# Design review: a minibinder against a bacterial HTH cro/C1-type domain-containing protein

The binder covered a surface made of one target helix, the loops on either side of it and the start of the next helix. Hydrophobic side chains lay there among polar groups, exposed backbone and an arginine. The target was a bacterial HTH cro/C1-type domain-containing protein, and the binder a helical miniprotein of 63 residues.

Target sequence: MKKVKQKMIPNSLRKCRRARGLTQKEVAHILGLNTTGLISRWENGVCFPNPLTIIKLAILYRTMADGLFIDLRRSLKDEIHKAEKKLLRKKANYQND

Starting design: SNEEITALLRELTRLVRESGSKAVAQLAAWEAEGIQIKYGKKFDPEVDAAFDEVLNAVDKELQ

Here is the predicted structure of the unmutated complex.
């Protein structure tokens, strides 16, 4: 029985692939890969596909690229909104001076 | 050639193992991905084995 690592990259790649009724081998063929090893690792959250491949997968799975990584998007959203809020507060203080 | 591809893949494995860096491992996985997409139809068994070795090193570093 394999133990899942806590820090694996959250993703919906397997879910989206299975929703399209595609095997890993079929996706590998479409992407020009001759084995499924990379796809398996991406789905298990070991590593990211390169950015171009993420776009290709989104097209193939009939979704937007960040839909493939929806939980990751949620976790990064708070970080980015906090940084944006800090920037906007800084700009408002500058304008008052 | 397949010899050049094998050498490149083995160099990626060496860099991943020696670096101890998760960033290097991710970059190596992207390089290996690109190599297979561009040249994968030309892979012989030795290149396939070298490709698998890169991925095993990446697994070990990123786990």
């Amino acid at each position: 029985m394999k133990k899942v690592k806590q820090k694996m990259i959250p993703n919906s790649l397997r879910k989206c692939r299975r929703a399209r009724g595609l095997t890993q081998k079929e996706v590998a063929h479409i992407l020009g890969l001759n084995t499924t090893g990379l796809i398996s690792r991406w789905e298990n959250g070991v590593c990211f596909p390169n950015p171009l491949t993420i776009i290709k997968l989104a097209i193939l799975y009939r979704t937007m690229a960040d839909g493939l990584f929806i939980d990751l998007r949620r976790s990064l959203k708070d970080e980015i909104h906090k940084a944006e809020k800090k920037l906007l507060r800084k700009k408002a203080n500058y304008q008052n001076d | 050639s397949n010899e050049e591809i094998t050498a490149l893949l083995r160099e990626l494995t060496r860099l991943v193992r020696e670096s101890g860096s998760k960033a290097v491992a991710q970059l190596a996985a992207w390089e290996a991905e690109g190599i297979q997409i561009k040249y994968g139809k030309k892979f012989d068994p030795e290149v396939d084995a070298a490709f698998d070795e890169v991925l095993n090193a990446v697994d070990k570093e990123l786990q």

Every structure and binding outcome here was predicted from a computed model of the interface, and none was measured.

The binder's second helix ran between the target's Phe48 to Thr53 stretch and its Leu33 and Asn34 loop. The binder's third helix lay against target Leu38 and Arg41 and reached Val46 and Cys47. Each candidate was made from, and compared with, the best design so far, called the baseline.

## L62I

The L62I substitution was predicted to be beneficial. Near the end of the binder's third helix, Leu62 had rested against target Val46 and Cys47, whereas Ile62 touched Val46 alone. Its branched shape may have fitted the valine better, though the contacts did not show why. This candidate became the baseline.

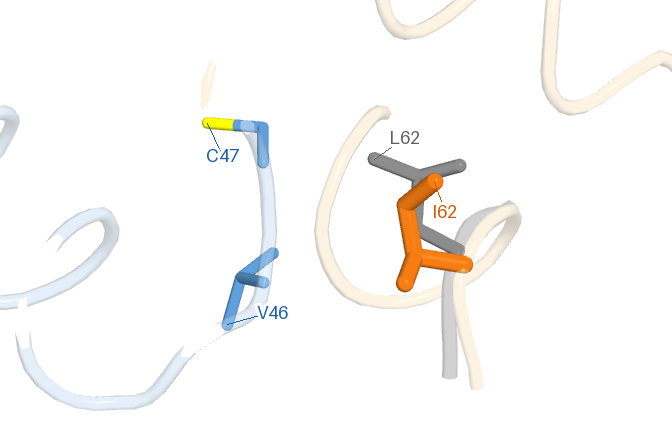
L62I beside target Val46 and Cys47, with the old side chain in gray, the new one in orange and target residues in blue. Here and below, any dashes link polar atoms that lie close in one sampled model; the text goes by what most predictions agree on, which may be fewer bonds.

## E33D

With E33D, the candidate was far less likely to bind, by the model. Glu33, in the binder's second helix, had packed against target Leu38, Trp42 and Asn50 while hydrogen bonding to the Asn50 backbone and to Thr53. The aspartate version could not be placed reliably on the target. Aspartate keeps the charge but is one methylene shorter, so it probably fell short of those partners.

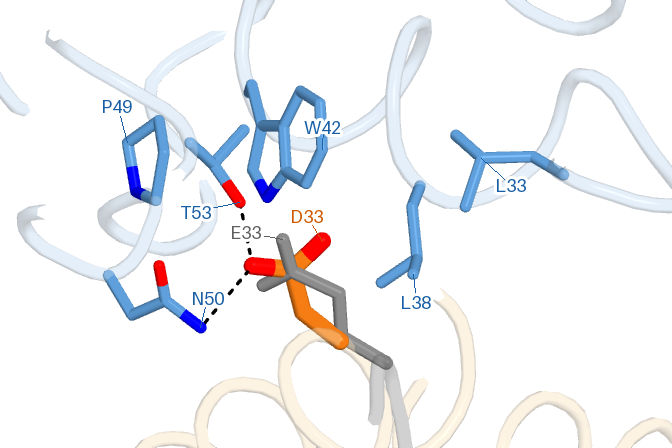
E33D with target Leu38, Trp42, Asn50 and Thr53.

## Q26V

Q26V scored far below the baseline. Gln26, also in the binder's second helix, had lain against target Cys47 and Phe48 and hydrogen bonded to the Phe48 backbone. Valine is shorter, has no polar side-chain group and suits a helix less well, any of which may explain why no dependable binding mode emerged.

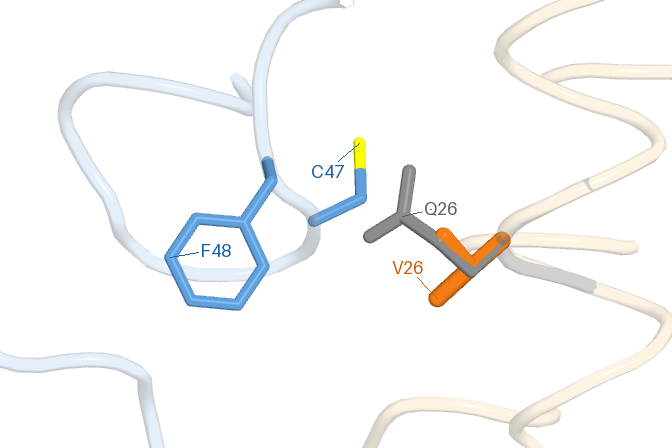
Q26V laid onto the baseline pose, beside target Cys47 and Phe48.

## E33T

E33T was predicted to weaken binding greatly, and the binder's position became uncertain. Threonine can hydrogen bond, but its hydroxyl sits close to the main chain. It probably could not extend past target Leu38 and Trp42 to Asn50 and Thr53 as glutamate had.

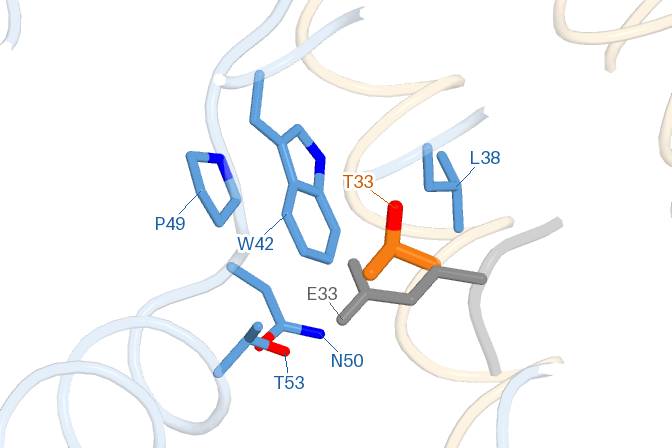
E33T among target Leu38, Trp42, Asn50 and Thr53.

## D59N

The D59N candidate was far inferior by the score. Asp59, in the binder's third helix, had packed against target Arg41 and formed a salt bridge with it. Asparagine is nearly the same size but neutral, so the lack of a well-defined complex suggested that the negative charge mattered.

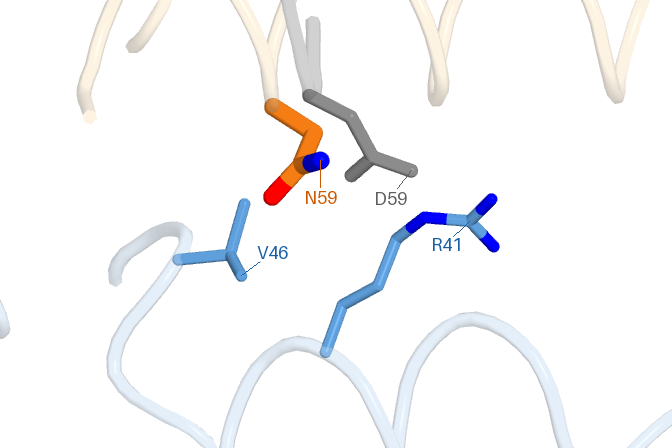
D59N near target Arg41 and Val46.

## F51L

F51L scored below the baseline. Phe51, in the binder's third helix, had leaned on target Leu38, while the smaller leucine kept no consistent contact. Binder Gln36 also lost its packing and a hydrogen bond with target Asn34, and binder Ile37 came away from target Leu33. The ring may therefore have helped seat the neighboring helix against that loop.

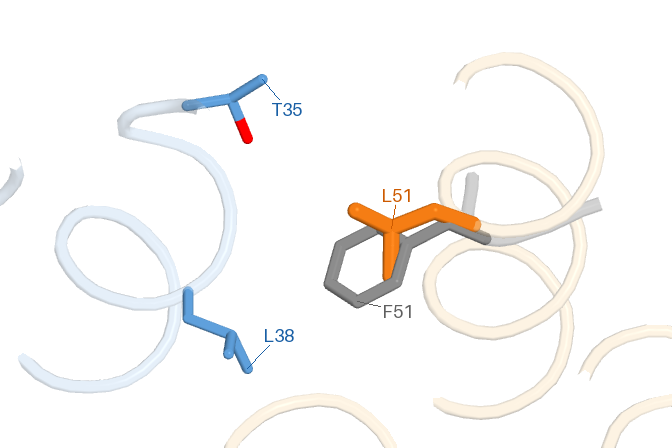
F51L with target Thr35 and Leu38.

## A29V and E33I

Together, A29V and E33I were predicted to be strongly deleterious. Ala29, in the binder's second helix, had only grazed target Leu38 and Cys47, and valine may have crowded that space. Isoleucine at binder position 33 could not supply glutamate's hydrogen bonds. The model found no convincing arrangement, and the two effects could not be separated.

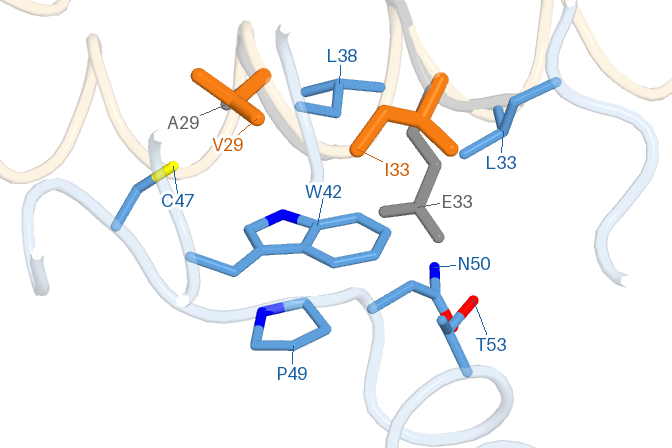
A29V and E33I laid onto the baseline pose, with target Leu38, Trp42, Cys47, Asn50 and Thr53.

## E33K and D48E

Combining E33K with D48E made the candidate much less likely to bind, by the model, and left its placement unresolved. Lysine put a positive hydrogen-bond donor where binder Glu33 had offered acceptors to target Asn50 and Thr53. Asp48, in the binder's third helix, had merely brushed target Asn34. The charge reversal seemed the likelier cause, but it was not tested alone.

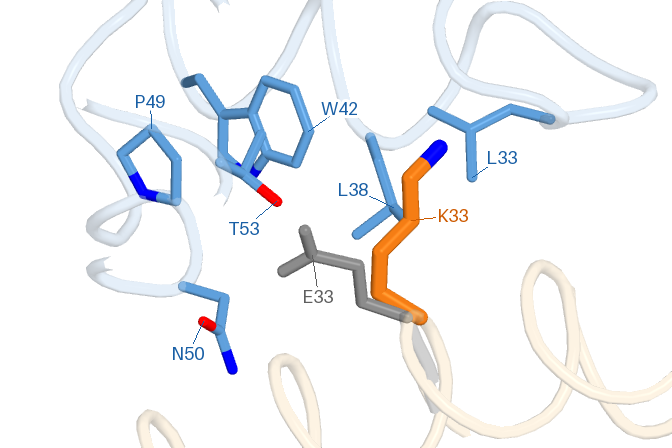
E33K laid onto the baseline pose, with target Leu38, Trp42, Asn50 and Thr53.

## W30N

W30N was predicted to be about neutral. Trp30, in the binder's second helix, had covered target Pro49, Asn50 and Pro51 and hydrogen bonded to the backbone of Phe48 and Pro49. Asn30 packed against target Asn50 and bonded to it through its own backbone. Binder Glu33 gained a hydrogen bond to target Asn50, while binder Gln36 lost one to target Asn34. The gains may have offset the losses, and the baseline kept Trp30.

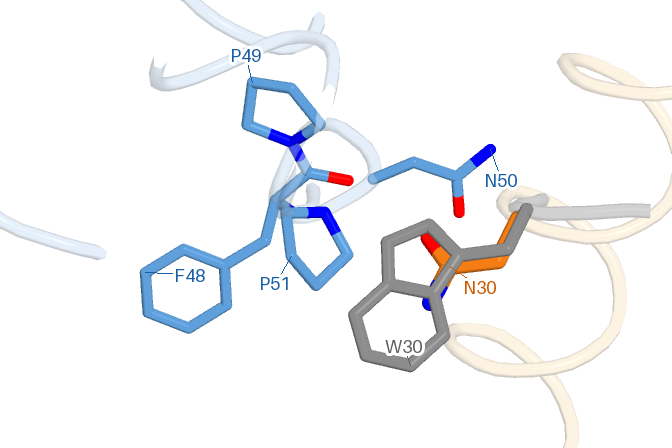
W30N along target Phe48, Pro49, Asn50 and Pro51.

## Q26F and I62L

The candidate carrying Q26F and I62L scored far below the baseline and had no trustworthy pose. I62L restored the leucine that had sat on target Val46 in the starting design, so Q26F was the more probable source of so large a drop. Phenylalanine added bulk beside target Cys47 and Phe48 and could not replace glutamine's hydrogen bond to the backbone there.

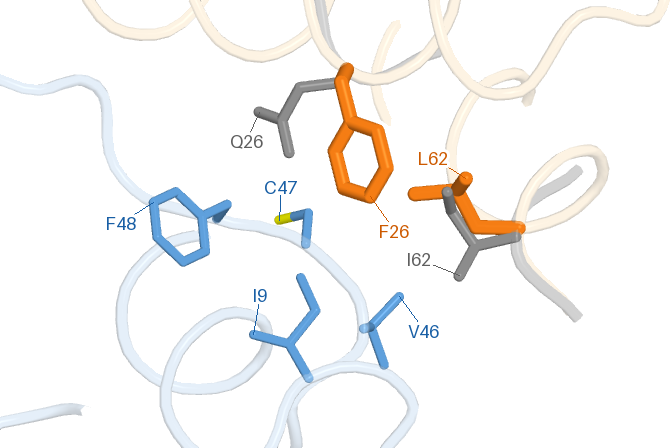
Q26F and I62L with target Ile9, Val46, Cys47 and Phe48.

## E33Y and Q36M

E33Y with Q36M was predicted to weaken binding severely. Gln36, in the binder's second helix, had packed against target Leu33 and Asn34 and hydrogen bonded to the backbone and side chain of Asn34. Methionine lacks the amide for those bonds, and tyrosine may have been too bulky for the site of binder Glu33. Either could have accounted for the poorly defined complex.

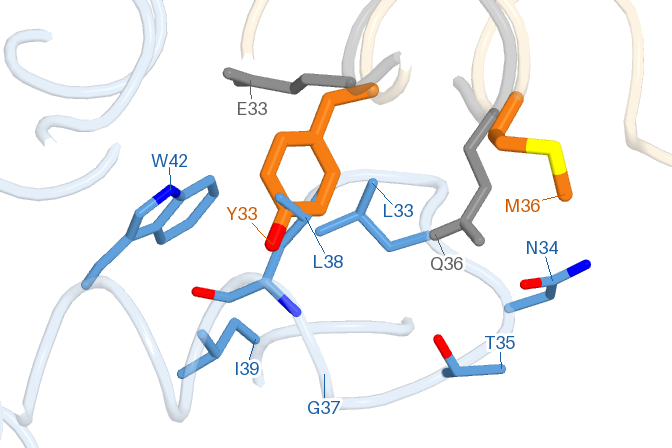
E33Y and Q36M laid onto the baseline pose, with target Leu33, Asn34, Leu38 and Trp42.

## L55K

By the score, L55K was far inferior. Leu55, in the binder's third helix, had nestled against Gly37, Leu38 and Arg41 of the target helix. Lysine brought a positive charge into that packing and close to the arginine, a plausible reason why the model could no longer settle on a pose.

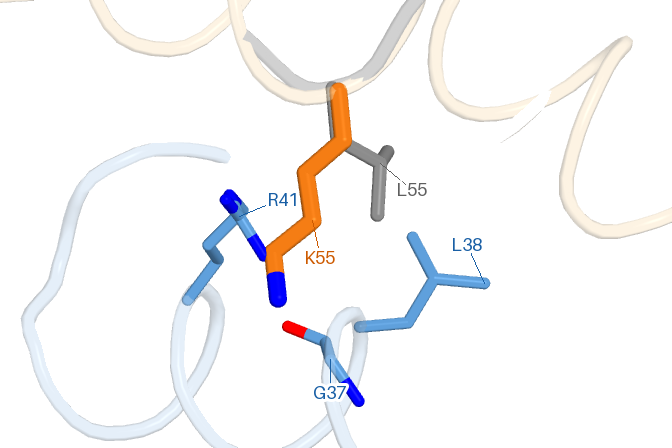
L55K laid onto the baseline pose, against target Gly37, Leu38 and Arg41.

## N56I and Q63N

The pair N56I and Q63N was predicted to be deleterious. Asn56, in the binder's third helix, had made only glancing contact with target Arg41, as had the binder's terminal Gln63 with target Gln6. Neither replacement held a lasting contact, and binder Gln36 lost a hydrogen bond to target Asn34. That distant loss may have contributed, but could not be traced to either substitution.

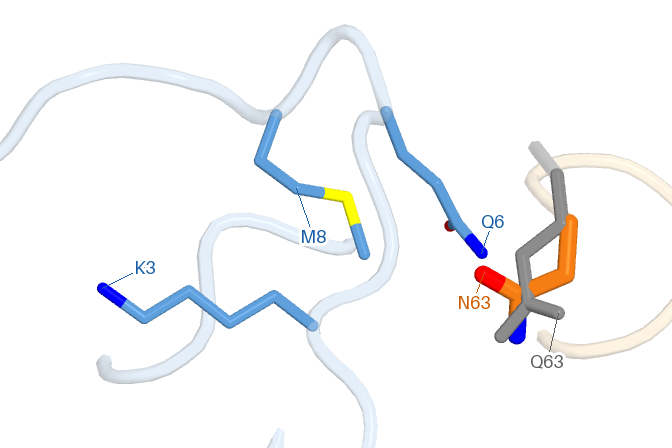
Q63N near target Lys3, Gln6 and Met8.

## F51V and L55E

With F51V and L55E, the candidate scored far below the baseline and could not be positioned with confidence. Both original binder residues had packed against target Leu38. Valine shrank that hydrophobic cover and glutamate put a charge into it, so any attraction to nearby target Arg41 was apparently too little to compensate.

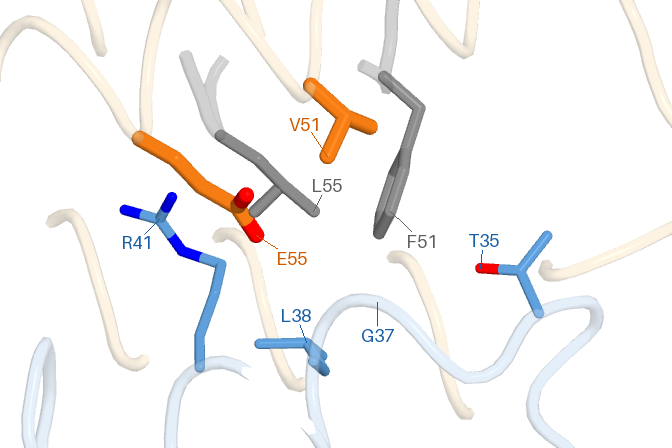
F51V and L55E with target Thr35, Gly37, Leu38 and Arg41.

## E33W and Q63E

E33W and Q63E left the candidate far less likely to bind, by the model, with no clear orientation on the target. Tryptophan probably overfilled the space beside target Leu38 and Trp42 while removing the carboxylate. Binder Gln63 had scarcely met target Gln6, although a cost from the new charge there could not be excluded.

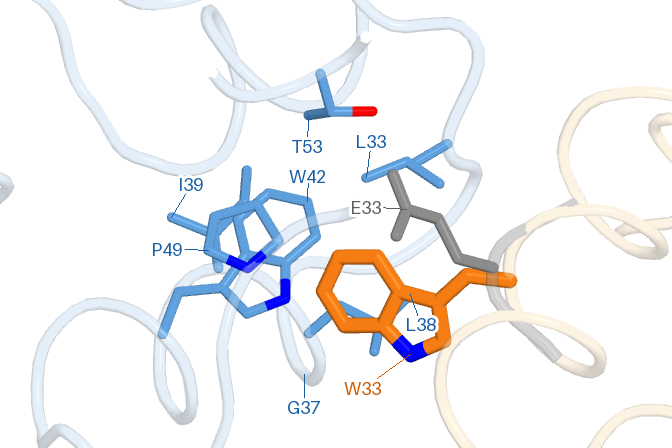
E33W laid onto the baseline pose, with target Leu33, Leu38, Trp42, Pro49 and Thr53.

## D59R

D59R was predicted to be highly deleterious. It replaced the binder's salt-bridge partner for target Arg41 with a longer side chain likely to repel it, and no reliable complex resulted. Together with D59N, this pointed to a need for negative charge at that position.

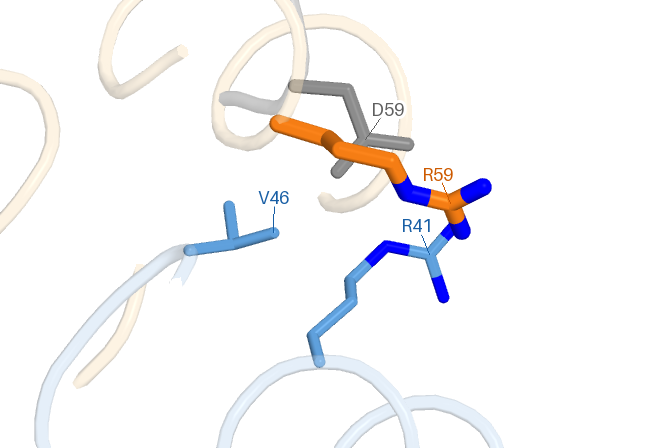
D59R laid onto the baseline pose, near target Arg41 and Val46.

## D48Q and Q63I

The candidate with D48Q and Q63I was superior by the score. Binder Gln48 only skimmed target Asn34 and Thr35, much as aspartate had skimmed Asn34. At the binder's terminus, Ile63 exchanged a faint contact with target Gln6 for packing on target Val46. That hydrophobic contact was a plausible source of the gain, but neither substitution was isolated. Both entered the baseline, alongside L62I.

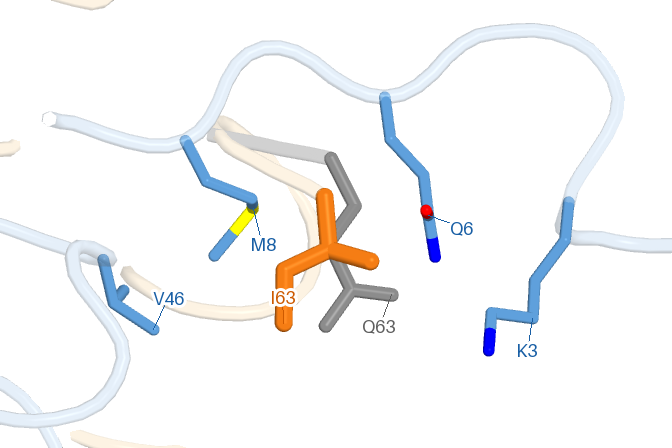
Q63I with target Lys3, Gln6, Met8 and Val46.

## Q36N

Q36N was predicted to strengthen binding greatly. Binder Asn36 kept glutamine's packing on target Leu33 and its hydrogen bonds to the backbone and side chain of Asn34. It gave up packing on Asn34 and a hydrogen bond that Gln36 had made to target Thr35 in the latest baseline.

Elsewhere, binder Gln48 gained a hydrogen bond to target Asn34 and binder Phe51 gained packing on target Thr35, while binder Leu55 lost touch with target Gly37. The shorter amide may have let this target loop settle closer to the binder's third helix. Q36N was carried into the baseline.

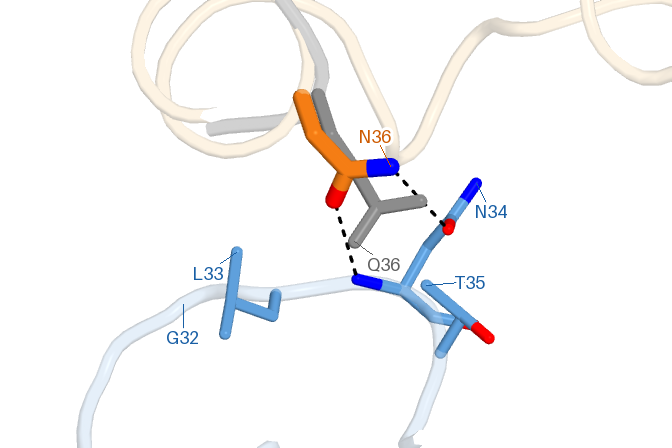
Q36N beside target Gly32, Leu33, Asn34 and Thr35.

## G40Y

G40Y scored far below the baseline. Gly40, in the loop between the binder's second and third helices, had hydrogen bonded through its backbone to target Asn34. With tyrosine, the binding mode became uncertain. The turn may have needed a backbone shape that glycine adopts easily, or there may have been no room for a ring.

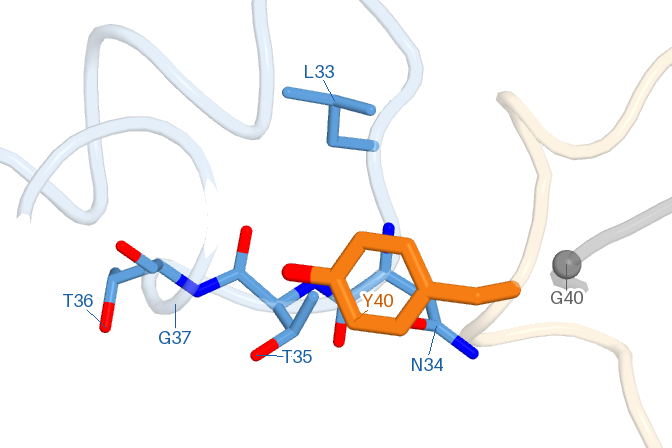
G40Y laid onto the baseline pose, with target Leu33, Asn34 and Thr35.

## The final design and what the target favored

The best design carried L62I, D48Q, Q63I and Q36N. It scored far above the starting design, and its interface was predicted with confidence.

Final design: SNEEITALLRELTRLVRESGSKAVAQLAAWEAEGINIKYGKKFDPEVQAAFDEVLNAVDKEII

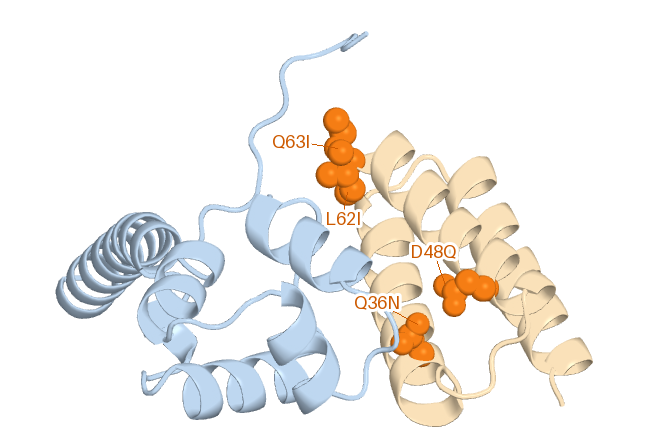
The whole final complex, with the target in pale blue, the binder in pale orange and side chains that differ from the start as orange spheres.

On the binder's second helix, the predictions favored polar side chains of suitable length. Glu33 reached past target Leu38 and Trp42 to Asn50 and Thr53, and every candidate that replaced it fared far worse, even with aspartate. Gln26 offered an amide to the target's Phe48 backbone, while the shorter Asn36 was preferred at target Asn34, at least with binder Gln48 present. Binder position 30 was more tolerant, accepting tryptophan or asparagine.

On the binder's third helix and terminus, the predictions favored hydrophobic Phe51 and Leu55 over target Leu38, negative Asp59 against target Arg41, and Ile62 on target Val46. Binder Gln48 and Ile63 were supported only as a pair. The changes to avoid, by the model, were hydrophobic residues at binder position 26, replacement of Glu33, bulk at Gly40, a smaller side chain at 51, charge at 55 and loss of the acid at 59.